Student: The target is a hypoxanthine phosphoribosyltransferase from Bacteroidota: MQPHRLRLLFSKDQIEAAVGMLADQLNQRFAEKDPLFLVVMNGAYMFATDLLKQFIHPCTLAFIDVKSYSGTTRFVLDADSSRIPDLTNRHVVILEDIVDSGTTMAWLKKETAGCGAASVTSAALLNKLVPHEADADLYGLDVEDLFVVGYGLDLDGRYRNLPQIFELLQD

The starting nanobody is: QVQLAESGGGLVQPGGSLRLSCSASGGIINFFQMGWYRQAPGKQRELVASIISYRRDVTNYADSVKGRFTISRDNVEKRVYLEMNNLKPEDTAVYYCNAGDILKSYWGQGTQVTVSS

Here is the predicted structure of the unmutated complex.
């Protein structure tokens, strides 16, 4: 039974179309680049899985956690930097579920370039239509300034496994 | 510079029909994500119908309009349509066309639809 607090924004088929479009662009752009895909956990796990199943060229894959505290993005990444592979001369592709404020994207772009990456490209499934500190290079779908859940996006760990994207309605 | 313009709004009796049209001008537009939204007085703007167009058109509808409204597009004429049938007073709102590409989202000025006796 679907909760009364969720309103459908993007169906499963619409998400598949957007992911397919992004996959085609990445295949075309990175055919001979041997990219390193850097997946921003946890929200991007469904997006990255569905996208990378459609990427047909050699690549490597890494996962990172990013935490933000009251106006800062730091610490957890730096404290656990041993999990991030060597980015020197790599074509890095950042995968994120949504760009909201853009703070995480801004930090990641700066850090990966500072590690000597040959190039840094970013793709996000969702573009929230608000001002961003930094934008992704590619977006799948535009969404209004709403609280969204599903397809990896959560409220306190809930709804993350839903195959569609919903607005969380507030009472 | 892309500009969207809605037309086809007006006053109609309950049970009637209207066809909204949205045209685009001022640039090369690849309509990947297109939609119709509406806003009634005192309410938030809500999605009515959308198309995601990649290899084929994939449509989505708000529950309140399923079976009554149909979104479609004409790639030759660069238009998006909303066929509205069996209109109800609750459908009264300003209807906005929305279209997006990789870099930007564009909105029309809106067209009024009023359903009343």
């Amino acid at each position: 039974m679907q909760p009364h607090r969720l309103r459908l924004l993007f169906s499963k088929d619409q998400i598949e179309a957007a992911v397919g479009m992004l996959a085609d662009q990445l295949n075309q752009r990175f055919a001979e680049k041997d990219p390193l895909f850097l997946v921003v956990m946890n929200g991007a796990y469904m997006f990255a899985t569905d996208l990378l199943k459609q990427f047909i060229h050699p690549c490597t894959l890494a996962f990172i956690d990013v935490k933000s505290y009251s106006g800062t993005t730091r610490f957890v990444l730096d404290a656990d930097s041993s999990r991030i592979p060597d980015l020197t001369n790599r074509h890095v592709v950042i995968l994120e579920d949504i760009v909201d404020s853009g703070t995480t994207m801004a930090w990641l772009k700066k850090e990966t370039a500072g590690c000597g990456a040959a190039s840094v490209t970013s793709a996000a499934l969702l573009n929230k239509l608000v001002p961003h500190e930094a934008d992704a290079d590619l977006y799948g779908l535009d969404v209004e300034d709403l609280f969204v859940v599903g397809y990896g996006l959560d409220l306190d760990g809930r709804y993350r496994n839903l195959p569609q994207i919903f607005e969380l309605l507030q009472d | 510079q892309v500009q969207l313009a809605e037309s086809g709004g007006g006053l109609v009796q309950p049970g009637g029909s209207l066809r909204l049209s949205c045209s685009a001008s001022g640039g090369i537009i690849n309509f990947f994500q297109m939609g119709w939204y509406r806003q009634a007085p005192g309410k938030q703007r809500e999605l009515v119908a959308s198309i995601i167009s990649y290899r084929r058109d994939v449509t989505n509808y708000a529950d309140s309009v399923k079976g009554r409204f149909t979104i479609s597009r004409d790639n030759v004429e660069k238009r998006v349509y909303l066929e509205m049938n069996n209109l109800k007073p609750e459908d009264t709102a300003v209807y906005y066309c929305n279209a997006g590409d990789i870099l930007k989202s564009y909105w029309g000025q809106g067209t009024q639809v009023t359903v009343s006796s």

How does it sit?

Tutor: All structures and outcomes here come from computer prediction rather than experiment. Numbering runs sequentially along each chain, with no antibody scheme. The binder's F32 in CDR1, and I52, Y54 and V58 in CDR2, lie along a target helix spanning D13 to D24. Its I102 in CDR3 meets the target's loop residue L138, while framework residues Y37, R45 and W107 surround the target's E144.

Student: What do the binder swaps R55K, V58I and I102L do? R55 forms a salt bridge with the target's D24, V58 rests on D13 and Q14, and I102 on L138.

Tutor: Predicted affinity is much higher, so this variant becomes the parent. K55 gives up the bridge and I58 keeps its neighbours. L102 reaches M21 and hydrogen-bonds to Y139, backbone to backbone. That anchoring may help, though the swaps share the credit.

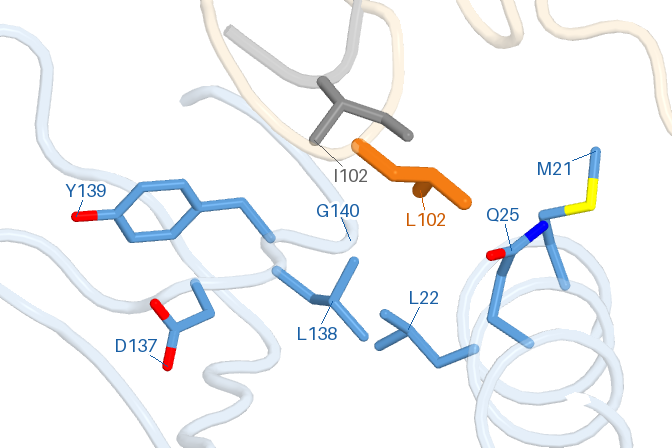
I102L near M21, L138 and Y139, with the old side chain gray, the new one orange and target residues blue. Throughout, dashed lines are the polar contacts of just the one model drawn; some don't hold up in repeat predictions, and the text doesn't count them.

Student: And G100N with L102I in CDR3? G100 has no steady contact, while L102 holds M21 and Y139.

Tutor: The pair is predicted to strengthen binding and is carried forward. N100 lies against Y139 and hydrogen-bonds to D142, plausibly filling room that glycine leaves empty. I102 keeps leucine's contacts and adds Q25.

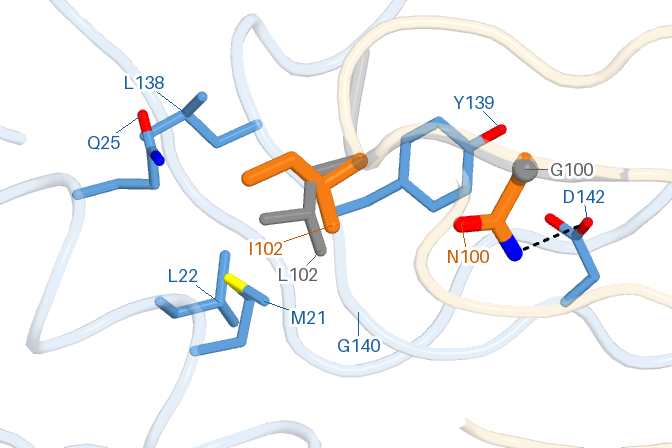
L102I and G100N among M21, Q25, Y139 and D142.

Student: What about S50N, L103N and S105A? S50 grazes Q14, L103 brushes R29 and the Y139 loop, and S105 hydrogen-bonds to Y139 and D142.

Tutor: This variant is expected to be a weaker binder. N50 gains a hydrogen bond to Q14 and N103 only skims Y139. A105 loses serine's bonds, which may outweigh the gain.

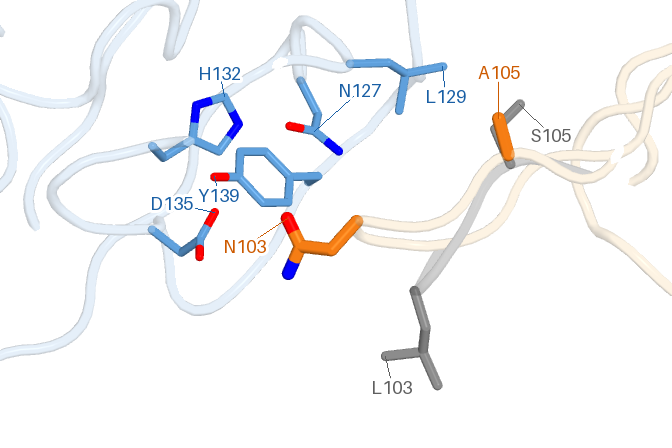
L103N and S105A near L129 and Y139, with the old binder laid onto the new pose.

Student: How do D57V and L103R fare? D57 has no lasting target contact, and L103 only light ones.

Tutor: They bring a predicted gain and join the parent. V57 stays clear of the target. R103 settles against L138, although close to the like-charged R29. Its long side chain may pack better, or removing aspartate may suit this acid-rich surface.

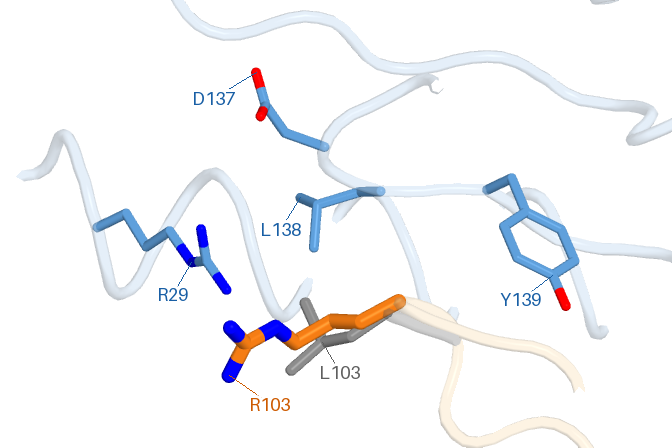
L103R beside R29, D137, L138 and Y139.

Student: Then F32Y, I58A and R103S? F32 sits among A17, A18, M21 and G140, I58 covers D13 and Q14, and R103 leans on L138.

Tutor: The variant is far less likely to bind, by the model, which finds no reliable placement. A hydroxyl might crowd F32's largely nonpolar niche, and alanine would cover less of the helix.

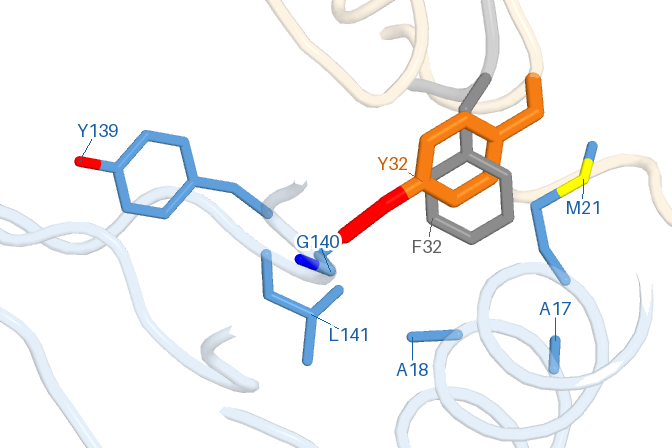
F32Y among A17, A18, M21 and G140.

Student: What happens with Y54R, R103I and S105A?

Tutor: Y54 lies across A17, G20 and M21, hydrogen-bonding to D24 and G20's backbone. R103 meets L138, and S105 bonds to Y139 and D142. With these swaps, predicted affinity is lower. R54 keeps most of tyrosine's contacts and forms a salt bridge with D24, but I103 touches only lightly and A105 cannot bond to D142. The missing serine hydroxyl is again a suspect.

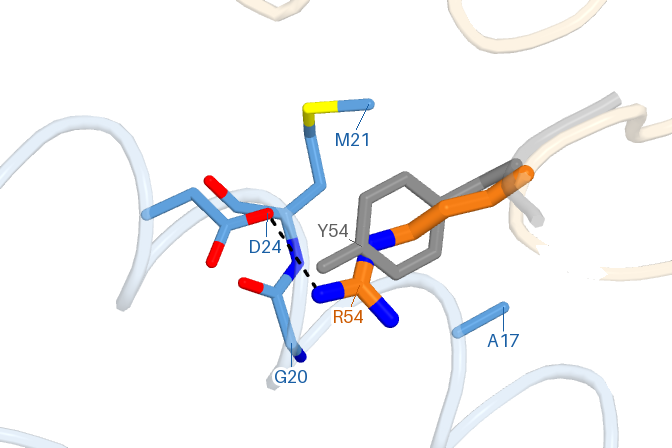
Y54R beside A17, G20, M21 and D24.

Student: And F32L with Y54K, replacing both rings that rest on A17 and M21?

Tutor: That is a large predicted loss. L32 keeps the same neighbours, but K54 hardly reaches M21, and N100's bond to D142 disappears. Flexible lysine probably covers the helix poorly compared with a flat ring.

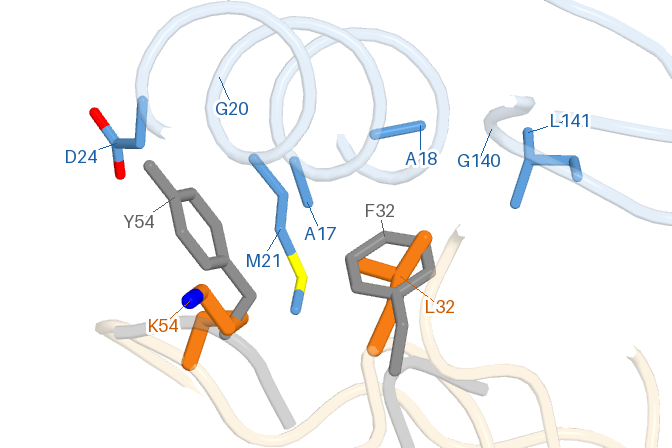
F32L and Y54K around A17, A18, M21 and D24.

Student: What of R56V, N100T and I102V? R56 forms a salt bridge with D13, N100 engages Y139 and D142, and I102 touches M21, Q25, L138 and Y139.

Tutor: Together they are predicted to weaken binding. V102 preserves its contacts, but V56 leaves D13 and T100 merely brushes D142. Losing those polar partnerships is the likelier cause.

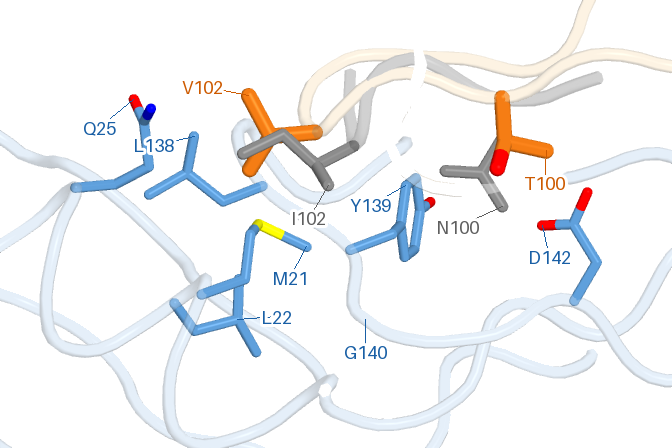
I102V and N100T near M21, L138, Y139 and D142.

Student: How about S53D and R103S? S53 in CDR2 makes no steady contact, and R103 lies on L138.

Tutor: Predicted affinity is about the same, so the parent stays. D53 also makes no steady contact, and S103 skims A136, D137 and Y139. Arginine's packing therefore seems dispensable, perhaps offset by repulsion from R29.

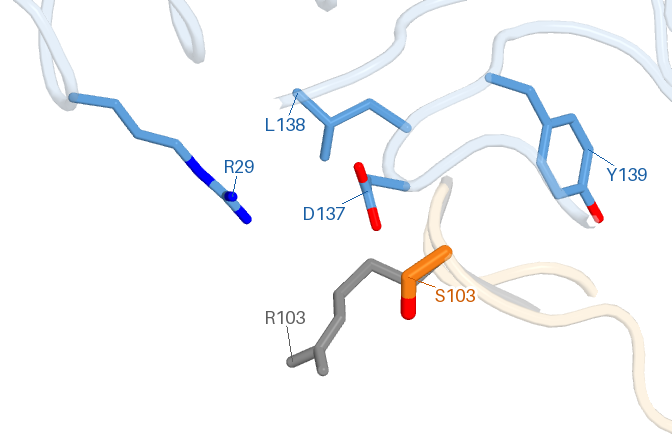
R103S near R29, D137, L138 and Y139.

Student: And K55L with K104R? K55 grazes D24, and K104's backbone bonds to Y139.

Tutor: The model expects a much weaker binder and cannot place it with confidence. The contacts don't explain this well, since arginine could make the same backbone bond. Removing a positive charge near D24 may contribute.

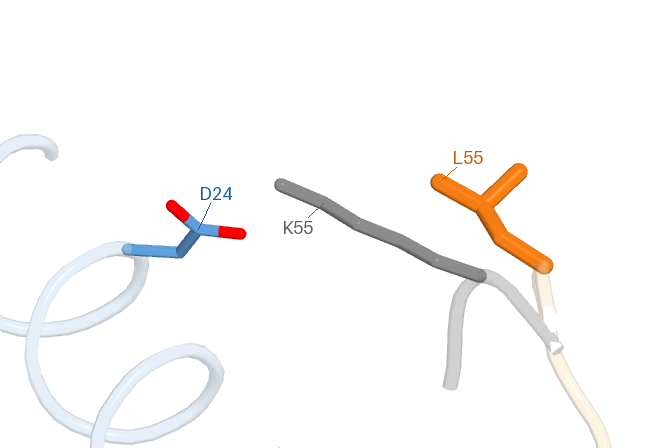
K55L near D24, with the variant laid onto the parent's pose.

Student: What do Y54S, I102Q and R103H do? Y54 spans the helix from A17 to D24, I102 sits against M21, Q25 and L138, and R103 against L138.

Tutor: The result is a predicted loss. Q102 hydrogen-bonds to Q25 and Y139, and H103 to D137's backbone, but little S54 scarcely touches the helix. The new polar bonds apparently fail to replace the lost packing.

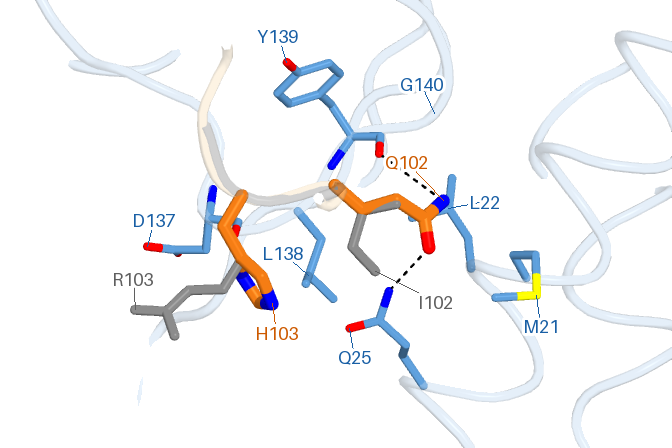
I102Q and R103H near M21, Q25, D137 and Y139.

Student: Then N98K and S105L in CDR3? N98 brushes D142, and S105 bonds to both D142 and Y139.

Tutor: By the model, this variant is less likely to bind. K98 gains a salt bridge with D142, while L105 keeps only the backbone bond to Y139. The binder's W107 also loses contact with the target's L129, so the bulkier residues may disturb the fit.

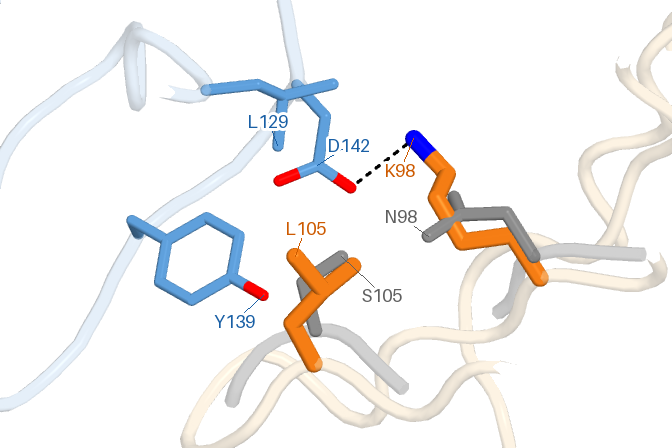
S105L and N98K beside L129, Y139 and D142.

Student: What about I52H and Y54N? I52 rests on Q14, and Y54 on the helix just beyond.

Tutor: Predicted affinity falls sharply, and no trustworthy pose emerges. Both swaps put more polar groups where CDR2 covers the helix, which plausibly undermines its packing.

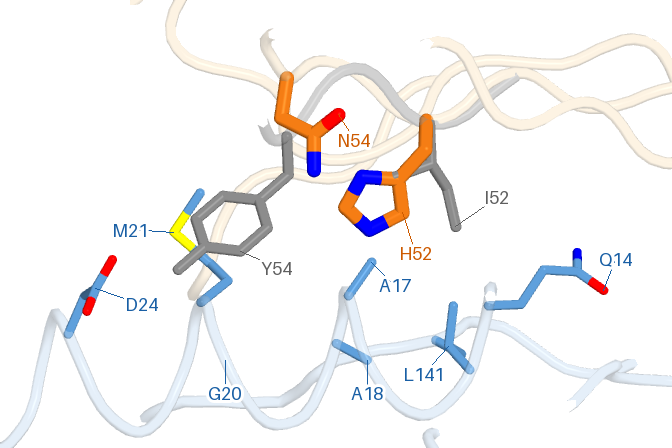
Y54N and I52H near Q14, A17, M21 and D24, with the variant laid onto the parent's pose.

Student: And Y54M with I102V? Both old residues touch M21, with Y54 also bonding to D24 and I102 to Y139.

Tutor: They are predicted to weaken binding greatly, leaving the pose uncertain. Valine keeps its contacts in the earlier I102V variant, so suspicion falls more on methionine, which lacks tyrosine's ring and hydroxyl.

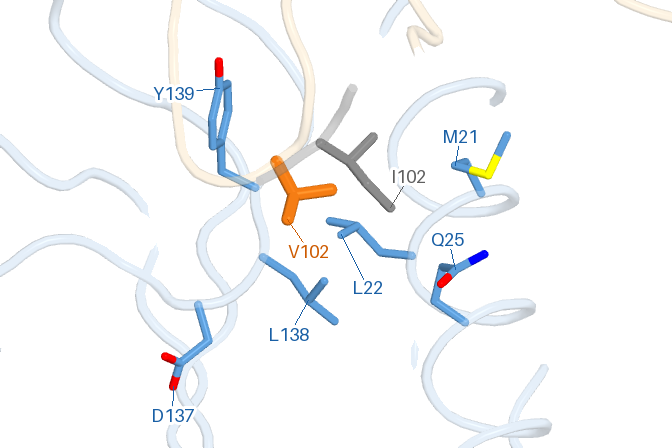
I102V near M21, Q25, L138 and Y139, with the variant laid onto the parent's pose.

Student: How do Q33Y and S105R fare? Q33 in CDR1 skims L141 and D142, and S105 bonds to Y139 and D142.

Tutor: Expect a weaker binder. Y33 finds no steady contact. R105 lies against Y139 and forms a salt bridge with D142, yet the binder's F32, Y37 and N60 each lose packing. A large residue here may shift the nanobody.

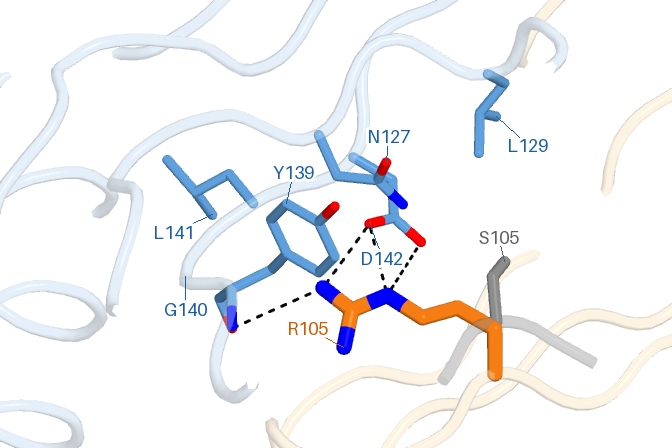
S105R among L129, Y139, G140 and D142.

Student: What about I52E and R103L, whose old side chains meet Q14 and L138 respectively?

Tutor: The predicted loss is large, with no dependable pose. Earlier parents carry L103, so glutamate is the likelier culprit, putting a charge into a packed position near the acidic D13.

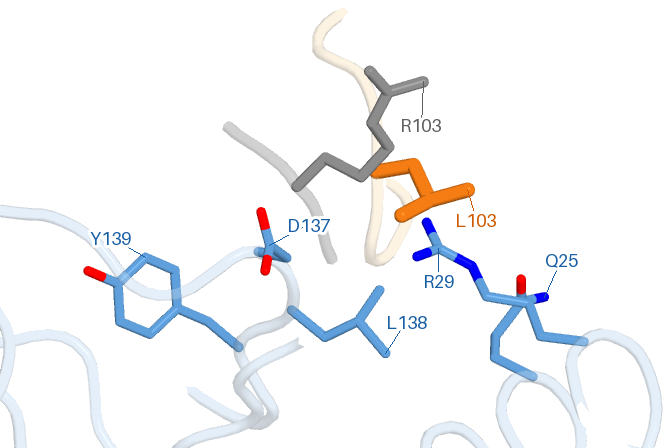
R103L beside Q25, R29, L138 and Y139.

Student: And I58V with N100G? I58 covers D13 and Q14, while N100 engages Y139 and D142.

Tutor: Predicted affinity is far lower. V58 keeps its neighbours, but G100 makes no steady contact, and Y54 loses part of its hold on the helix. The missing asparagine probably matters, though its effect isn't isolated.

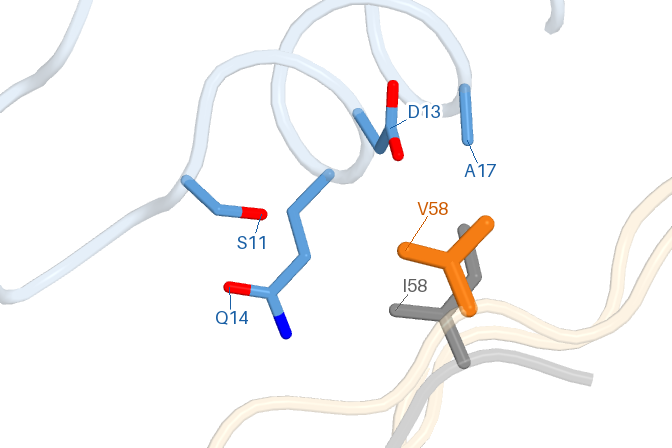
I58V beside D13, Q14 and A17.

Student: What if I58A accompanies N100G, at those same contacts with D13, Q14, Y139 and D142?

Tutor: That variant is far less likely to bind, by the model, and its placement is unresolved. Trimming both side chains probably loosens the hold on helix and loop together.

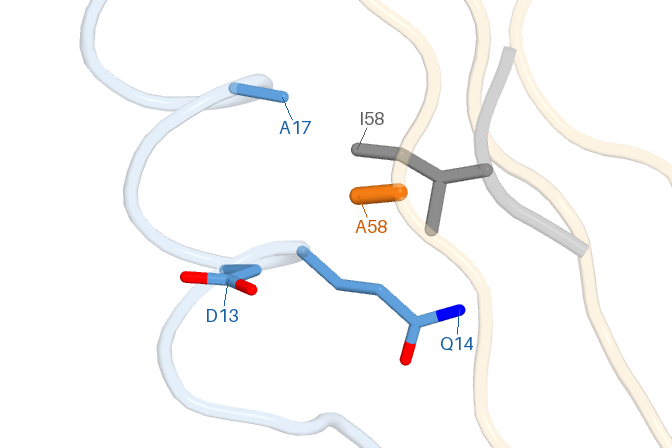
I58A beside D13, Q14 and A17.

Student: Which design is best overall?

Tutor: The parent carrying R55K, D57V, V58I, G100N and L103R, with I102 restored. It has a confidently predicted interface and is expected to be a much stronger binder than the start: QVQLAESGGGLVQPGGSLRLSCSASGGIINFFQMGWYRQAPGKQRELVASIISYKRVITNYADSVKGRFTISRDNVEKRVYLEMNNLKPEDTAVYYCNANDIRKSYWGQGTQVTVSS

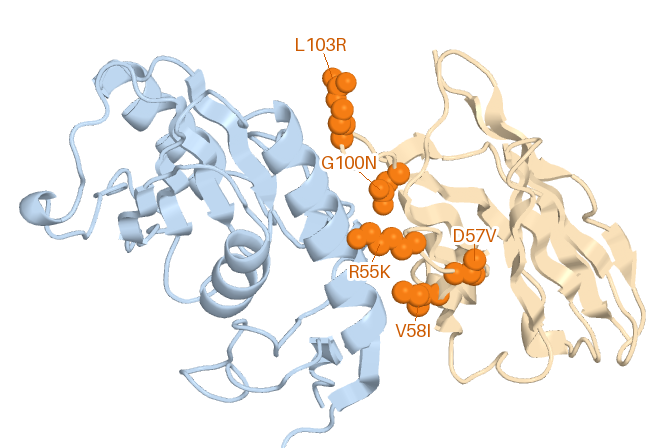
The final complex, with the target pale blue, the binder pale orange and side chains that differ from the start as orange spheres.

Student: So what does this target want?

Tutor: The predictions favor nonpolar cover for its helix, from the binder's F32, I52 and I58, plus Y54, whose ring packs while its hydroxyl bonds. R56 supplies a positive partner for the target's D13. In CDR3, they favor a branched hydrophobic residue at 102, backbone bonds to the target's Y139, and compact polar N100 and S105 facing its D142. Framework residues Y37, R45 and W107 hold the target's L129 and E144, while binder position 103 looks more tolerant.

The predictions disfavor replacing Y54 or S105, making position 52 polar, and shrinking 58 or 100. A new salt bridge is no guarantee of a predicted gain. Because the swaps come in groups, each single-position preference remains an inference.